Antibody Fv edits against a phage-related protein

The target is a phage-related protein: MKESLIQKKILDFLKKRGCYAVKVIAANESGTPDILACCNGKFVGIEVKAGRNKPTKLQMHKLEKIKEAAGISMVAYSVEDVEKMLEDDNG
The starting antibody Fv, with residues numbered sequentially along each chain: VH: QVHLVQSGAEVKKPGASVKVSCKASGYTVTYYSIHWVRQAPGQRLEWMGWIGSFRGRTRYSQKFQDRVTITRDTSASTAYMELSSLRSEDTAVYYCALGDFATGTPDLDIWGQGTMVTVSS VL: DIVMTQSPDSLAVSLGERATINCKSSQNVLRKSNGADQLAWYQQKPGQPPKLLFYWADDRVSGVPDRFSGSGSGTDFTLTISSLQAEDVAVYYCHQDLSSPPTFGGGTKVEIK

A model of the two together, with the target as the first chain:
Amino acid sequence: MKESLIQKKILDFLKKRGCYAVKVIAANESGTPDILACCNGKFVGIEVKAGRNKPTKLQMHKLEKIKEAAGISMVAYSVEDVEKMLEDDNG
Amino acid sequence: QVHLVQSGAEVKKPGASVKVSCKASGYTVTYYSIHWVRQAPGQRLEWMGWIGSFRGRTRYSQKFQDRVTITRDTSASTAYMELSSLRSEDTAVYYCALGDFATGTPDLDIWGQGTMVTVSS
Amino acid sequence: DIVMTQSPDSLAVSLGERATINCKSSQNVLRKSNGADQLAWYQQKPGQPPKLLFYWADDRVSGVPDRFSGSGSGTDFTLTISSLQAEDVAVYYCHQDLSSPPTFGGGTKVEIK
Repeated sequence: MKESLIQKKILDFLKKRGCYAVKVIAANESGTPDILACCNGKFVGIEVKAGRNKPTKLQMHKLEKIKEAAGISMVAYSVEDVEKMLEDDNG
Repeated sequence: QVHLVQSGAEVKKPGASVKVSCKASGYTVTYYSIHWVRQAPGQRLEWMGWIGSFRGRTRYSQKFQDRVTITRDTSASTAYMELSSLRSEDTAVYYCALGDFATGTPDLDIWGQGTMVTVSS
Repeated sequence: DIVMTQSPDSLAVSLGERATINCKSSQNVLRKSNGADQLAWYQQKPGQPPKLLFYWADDRVSGVPDRFSGSGSGTDFTLTISSLQAEDVAVYYCHQDLSSPPTFGGGTKVEIK
């Protein structure tokens, strides 16, 4: 599945759940997560990957900065990954 | 660096309960899901359950569902696992571990040092 | 539950020789959404927590020596140590997290012959 389709599915899931969610198309900092959202008052950053692609060190660093600021951040390969992170999953 | 520090060893009698703590240092315990895994002497690792980072929802292995409770205290940056109605076969080392994406990998990459619980009559 | 079966239970290998550890799952552990086998390898030394070596069957964790390799797919997986070193003496576990509960193999104890 292409990364762009995975991103779209994640965005649709987040919006259906009642989050305010946007795809980041431009930012002034490298490694900014692909999706930013506000869910239940929490800042959420999601780096989306397809197949077996891995986040870069810079991308992981940016996700950690979100956590340091008391946000939620994750690497996601599917909508199921996002659901597991946000709601507890069967594995 | 992120570290998980667990409470000390415990000796319990059958029928008692034990509550093991897992303190996160270097971040808040709510940033990642926390798994609990045990290992009886000479035996394989056995997953017990999980608490999620976002809502704090818990999920338990069917084997332990009636006896295990996983909680967290955000102000203390600590997760807990309580196992009740202890039996001698519950003698094991109990580990906490960080869940998915804590280090950018899809598996358990950061573990506590383990807590030995001995159940003897 | 997905049952993970390792063989052999124990293995004695001379220093510098190859150690081969097999893991078989009772069900396919391929996650269709990402095309990756949800299979990990852990190393555990006495008195220590498990250390993750590989995920997705053959993806090496940073810092794991090149003499370790993971291979296999579907239900049959292998961890290979191409030239055993003294520090590789440990118990090795395979692990699946395709379906809940995540389950571990019975372990393979690797010793110096």
Every structure and every effect on binding described here is computed from models, and none has been tested at the bench.

I would be grateful to learn whether a variant combining heavy-chain A102T with light-chain A36L and S100T is expected to keep, gain or lose binding to the target. It is likely to gain binding, so all three edits join the working design. Light-chain Ala36, in CDR-L1, rests only on target Arg52, while Leu36 also reaches target Gly51 and Tyr77. The larger nonpolar side chain probably helps. Neither Thr, each in a CDR3, makes a steady contact, but the pose shifts, so the credit cannot be divided.

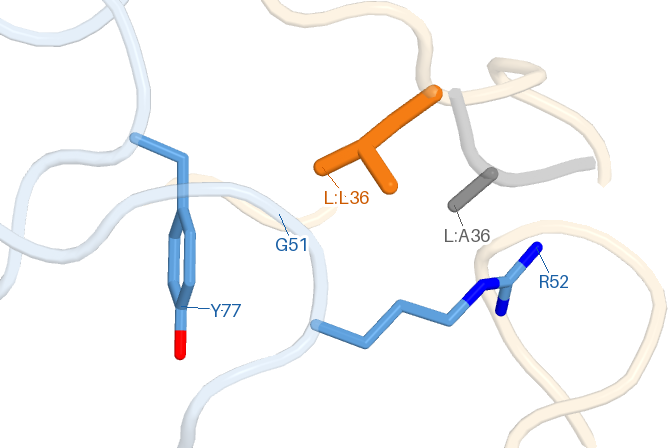
Light-chain A36L with target Gly51, Arg52 and Tyr77; the old side chain is gray, the new one orange and the target's residues blue. Dashes in these pictures mark polar contacts in a single prediction; a bond that most other predictions lack is treated as absent in the text.

If the binder carried heavy-chain G104D and light-chain N34K, would its binding to the target get stronger? No, it is predicted to weaken greatly, and the working design stands. Light-chain Asn34, in CDR-L1, hydrogen-bonds to the backbone of target Tyr77 and lies against Ser78; heavy-chain Gly104, in CDR-H3, only grazes Val75. With both edits, the model cannot place the binder confidently. Lys is longer than Asn and charged, which may not suit this spot, but the Asp edit could share the blame.

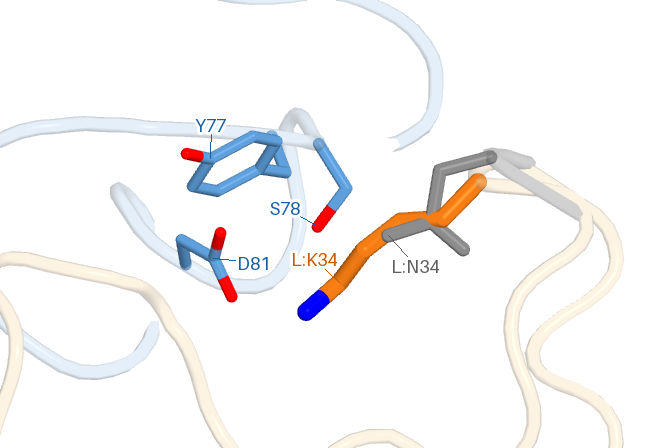
Light-chain N34K, laid onto the earlier design's pose, with target Tyr77, Ser78 and Asp81.

Could I trouble you to assess whether heavy-chain G52D, R57G and G104R together make a better or a worse binder? A much worse one, by prediction, and none is kept. Arg57, in CDR-H2, bonds to target Glu87 through both its backbone and its side chain. Gly52 and Gly104 only brush the target. The edits remove a positive charge near acidic Glu87 and add a negative one, a plausible reason why no reliable pose remains.

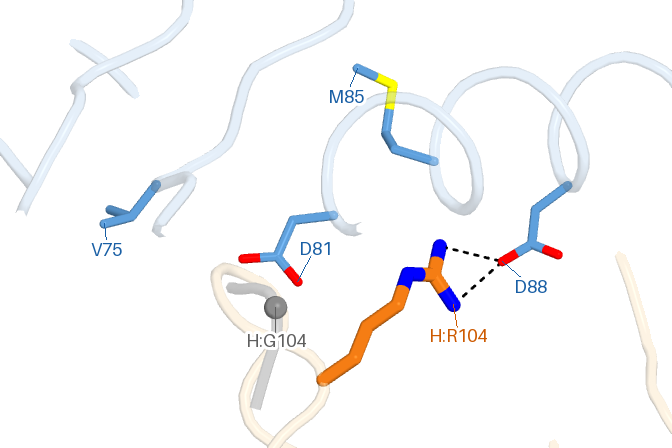
Heavy-chain G104R with target Val75, Asp81, Met85 and Asp88.

Does pairing heavy-chain Y31S with light-chain S33D hurt the binder's binding? No, the pair is predicted to help, and both edits are carried forward. In CDR-H1, Tyr31 leans on target Ala70, whereas Ser31 hydrogen-bonds to the backbone of target Gly71. A small polar side chain seems to suit this stretch, where heavy-chain Tyr27, Thr28 and Thr30 also gain contacts as the pose shifts. In CDR-L1, Ser33 gives up a hydrogen bond to target Glu80, and Asp33 merely skims Gly51 and Ser78.

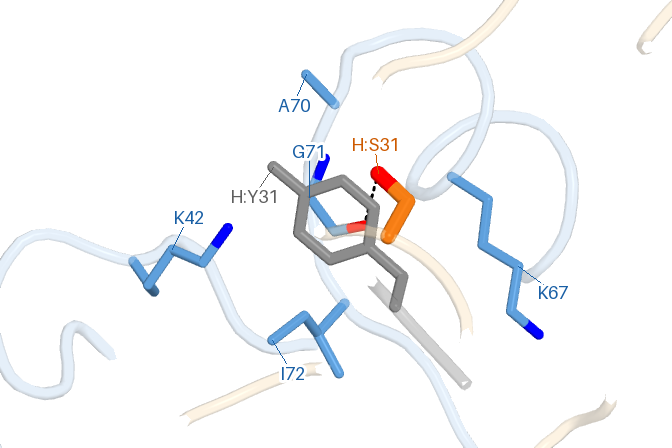
Heavy-chain Y31S with target Lys42, Lys67, Ala70, Gly71 and Ile72.

Is a variant with heavy-chain G52V, light-chain L36F and light-chain D58E expected to keep, gain or lose binding? It will likely gain, and the working design takes on all three. In CDR-H2, Gly52's backbone hydrogen bond to target Glu87 gives way to Val52 resting on Lys84 and Met85. Light-chain Phe36 settles against target Arg52 and Lys54, which Leu36 only grazed; a flat aromatic ring can lie well along such long, charged side chains. Light-chain Glu58, in CDR-L2, loses Asp58's salt bridge with target Lys54, so the predicted gain comes despite that loss.

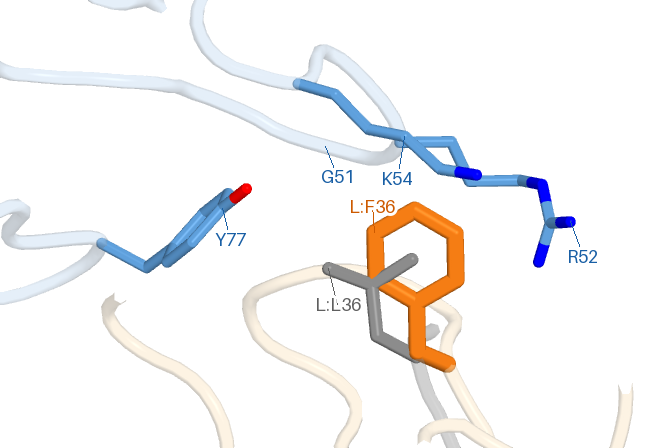
Light-chain L36F with target Gly51, Arg52, Lys54 and Tyr77.

Suppose the working design took heavy-chain Y32F with light-chain R31Y and F36L: would binding get stronger? No, a large weakening is predicted, and the edits are dropped. Heavy-chain Tyr32 hydrogen-bonds to target Lys67 and lies against it. Light-chain Arg31 bonds to target Ser78 and forms a salt bridge with Asp81, and Phe36 covers Arg52 and Lys54. The variant has no dependable pose. Losing Arg31's positive charge opposite Asp81 may matter, though three changes are entangled here.

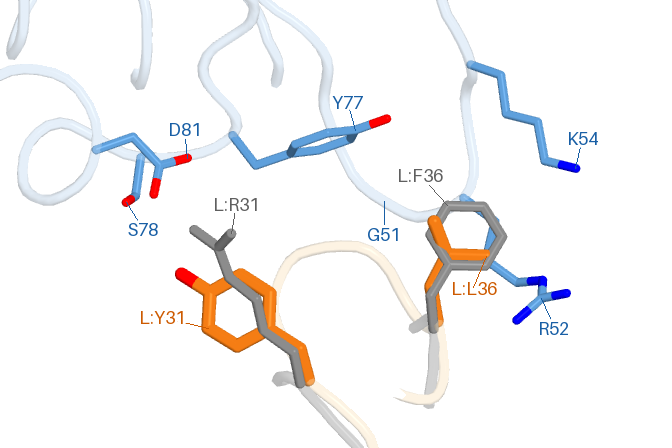
Light-chain R31Y and F36L, laid onto the earlier design's pose, with target Gly51, Arg52, Lys54, Tyr77, Ser78 and Asp81.

Would heavy-chain Y32F and light-chain P102W turn the working design into a better or a worse binder? Much worse, the model expects, so neither is adopted. Phe32 still lies against target Lys67, but the hydrogen bond is gone, since Phe lacks Tyr's hydroxyl. That loss is a likely contributor. Trp102, in CDR-L3, only skims target Lys84, where Pro102 had no steady contact. Heavy-chain Arg55 also loses its hydrogen bond to target Asn40.

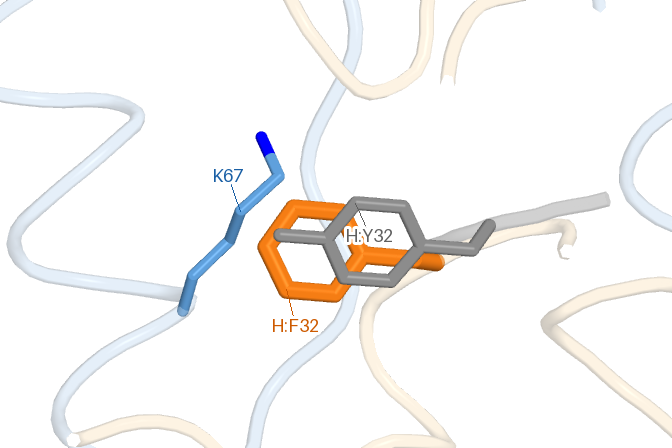
Heavy-chain Y32F with target Lys67.

Do heavy-chain V52G, light-chain R31Y and light-chain S99K hurt binding when combined? Yes, severely, according to the prediction, and the working design is unchanged. Gly52 loses Val52's contact with target Lys84 and Met85. Light-chain Tyr31 just grazes target Glu80, giving up the bonds to Ser78 and Asp81, probably because it has no positive charge to offer. Residue 99, in CDR-L3, has no steady contact as Ser or as Lys.

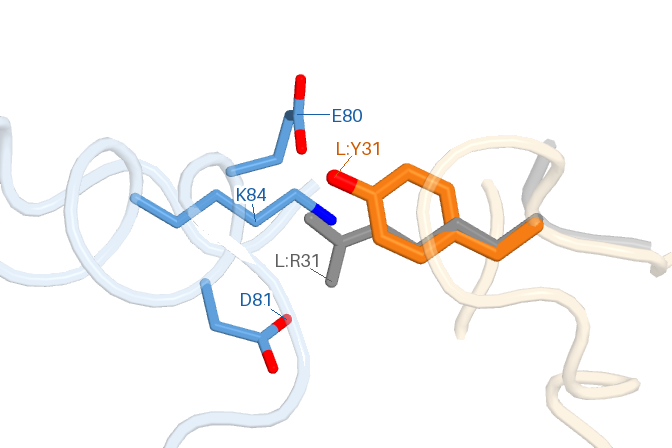
Light-chain R31Y, with the old binder laid onto the new pose, and target Glu80, Asp81 and Lys84.

What of light-chain R31Y with light-chain E58D: is binding expected to be kept, gained or lost? Lost, and by a wide margin, in the model's estimate; both edits are set aside. Glu58 touches nothing steadily, and Asp58 belonged to earlier working designs. Suspicion therefore falls on Arg31 and its salt bridge with target Asp81, although this variant does not isolate it and yields no trustworthy pose.

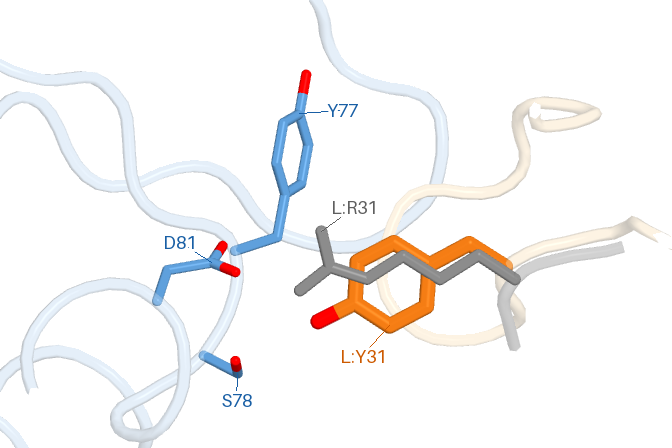
Light-chain R31Y, laid onto the earlier design's pose, with target Tyr77, Ser78 and Asp81.

If heavy-chain Y27F and G104S were introduced together, would the binder hold more strongly? No, it is predicted to weaken, plainly but less drastically than the previous variant, and the edits are not kept. Tyr27, in CDR-H1, hydrogen-bonds to target Glu64 and lies against Lys67; Phe27, without the hydroxyl, keeps no steady contact. Ser104 actually gains a hydrogen bond to the backbone of target Val75, which evidently does not compensate.

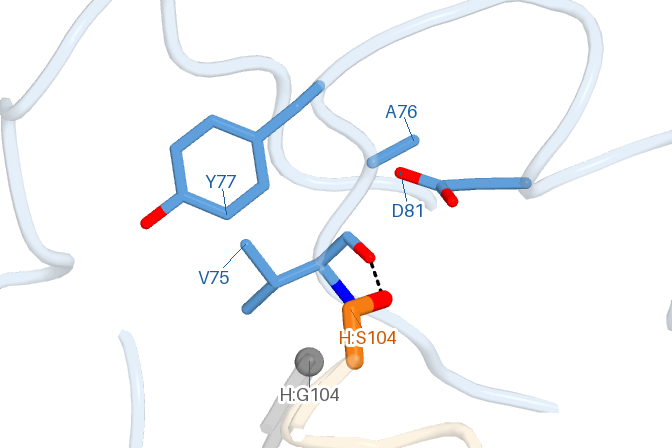
Heavy-chain G104S with target Val75, Ala76, Tyr77 and Asp81.

Do heavy-chain F54Y and T102A, with light-chain R31N, make a better or a worse binder? A far worse one is predicted, and all three are discarded. Phe54, in CDR-H2, nestles among target Asn40, Lys42, Ile72 and Leu86. Thr102 now touches Leu63 and hydrogen-bonds to Ser73. Light-chain Asn31 is polar but uncharged, so it cannot replace Arg31's salt bridge with Asp81. No confident placement survives, and the contacts cannot say which edit weighs most.

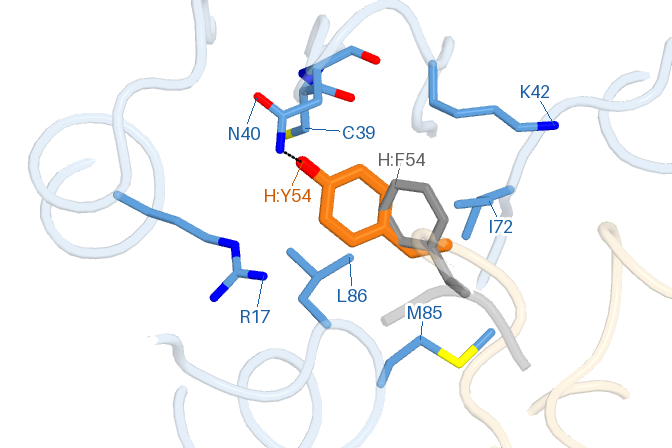
Heavy-chain F54Y with target Arg17, Cys39, Asn40, Lys42, Ile72, Met85 and Leu86.

Does changing heavy-chain F54D and R57Y together hurt the binding? Yes, badly, by the model's reckoning, and the working design stays put. Neither Asp54 nor Tyr57 makes a steady target contact in the shifted pose. Arg57 had paired with target Glu87 and rested on Asp88; Tyr lacks the positive charge for that pairing, which probably contributes alongside the loss of Phe54's nonpolar contacts.

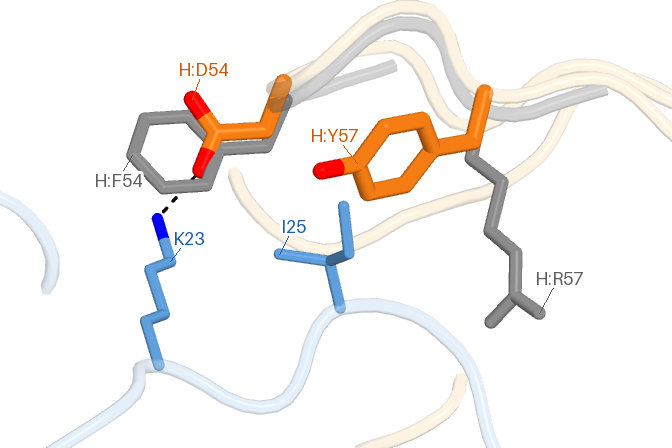
Heavy-chain F54D and R57Y, with the old binder laid onto the new pose, and target Lys23 and Ile25.

Consider heavy-chain S31P and Y32W with light-chain D33N: should binding hold, rise or fall? It should fall sharply, the prediction says, and no edit is retained. Pro31 loses Ser31's hydrogen bond to the backbone of target Ser73, and Trp32 loses all steady contact with Lys67. Trp is bulkier than Tyr and lacks its hydroxyl, a likely handicap. Light-chain Asn33 does gain contact with target Ser78, but not enough to offset the rest.

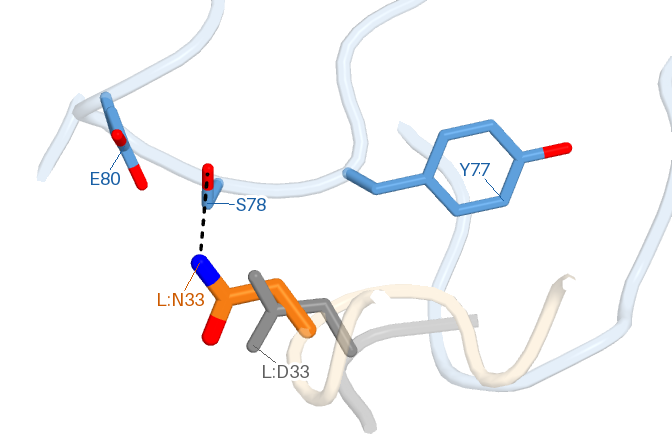
Light-chain D33N with target Tyr77, Ser78 and Glu80.

Would heavy-chain R55N and D100I, plus light-chain R31Q, strengthen binding? No, a steep drop is predicted, and the edits go no further. Each replaces a charged residue that has a salt bridge: heavy-chain Arg55 with target Asp88, heavy-chain Asp100 with Lys67, and light-chain Arg31 with Asp81. Losing those charges together plausibly explains why the pose becomes unreliable, even though Arg55 sits near the like-charged target Arg17.

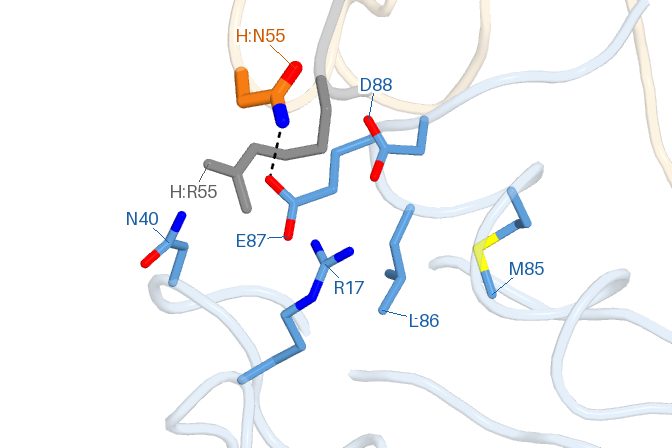
Heavy-chain R55N with target Arg17, Asn40, Met85, Leu86, Glu87 and Asp88.

Finally, is the binder better or worse with heavy-chain Y27H and S31M and light-chain D33I? Much worse, as modelled, so the working design remains. His27 only grazes target Lys67 and Glu68, Met31 loses the hydrogen bond to Ser73, and Ile33 skims Gly51, Tyr77 and Ser78. Nonpolar Met and Ile replace polar residues, a probable drawback. Heavy-chain Arg57 gains a salt bridge with target Asp89, without rescuing the variant.

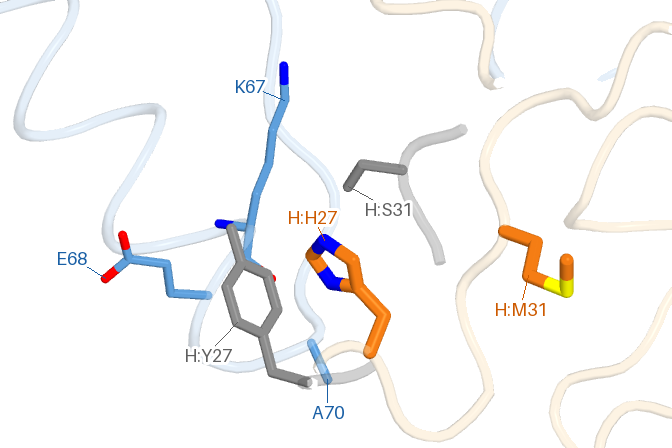
Heavy-chain S31M and Y27H, with the old binder laid onto the new pose, and target Lys67, Glu68 and Ala70.

The best design overall is therefore the one carrying heavy-chain Y31S, G52V and A102T with light-chain S33D, A36F, D58E and S100T. It is predicted to bind far better than the starting antibody: VH: QVHLVQSGAEVKKPGASVKVSCKASGYTVTSYSIHWVRQAPGQRLEWMGWIVSFRGRTRYSQKFQDRVTITRDTSASTAYMELSSLRSEDTAVYYCALGDFTTGTPDLDIWGQGTMVTVSS VL: DIVMTQSPDSLAVSLGERATINCKSSQNVLRKDNGFDQLAWYQQKPGQPPKLLFYWAEDRVSGVPDRFSGSGSGTDFTLTISSLQAEDVAVYYCHQDLSTPPTFGGGTKVEIK

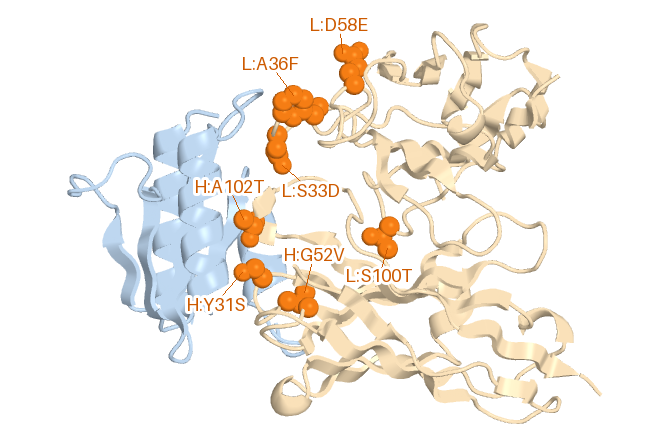
The whole final complex, with the target pale blue, the binder pale orange and the side chains that differ from the start as orange spheres.

What does this target want from a binder? The predictions favor charges that match its own. Positive heavy-chain Arg55 and Arg57 face Glu87 and Asp88, light-chain Arg31 faces Asp81, and heavy-chain Asp100 faces Lys67. Every variant that removes one of these charges is predicted to fall far behind, though always with other edits present. Heavy-chain Tyr27 and Tyr32 seem to need both ring and hydroxyl, near Glu64 and Lys67. Nonpolar side chains are favored at heavy-chain 54, where Phe fills a mixed pocket, and at 52, where Val appears in a gaining variant. At light-chain 36, the predicted gains accompany growth from Ala to Leu to Phe over Arg52 and Lys54. A small polar Ser looks suitable at heavy-chain 31, and Asn at light-chain 34. Best avoided are uncharged replacements for the paired residues, Pro or Met at heavy-chain 31, and, more tentatively, any change at heavy-chain Gly104, since Asp, Arg and Ser there appear only in weakened variants. Because edits came in groups, these are leanings rather than rules.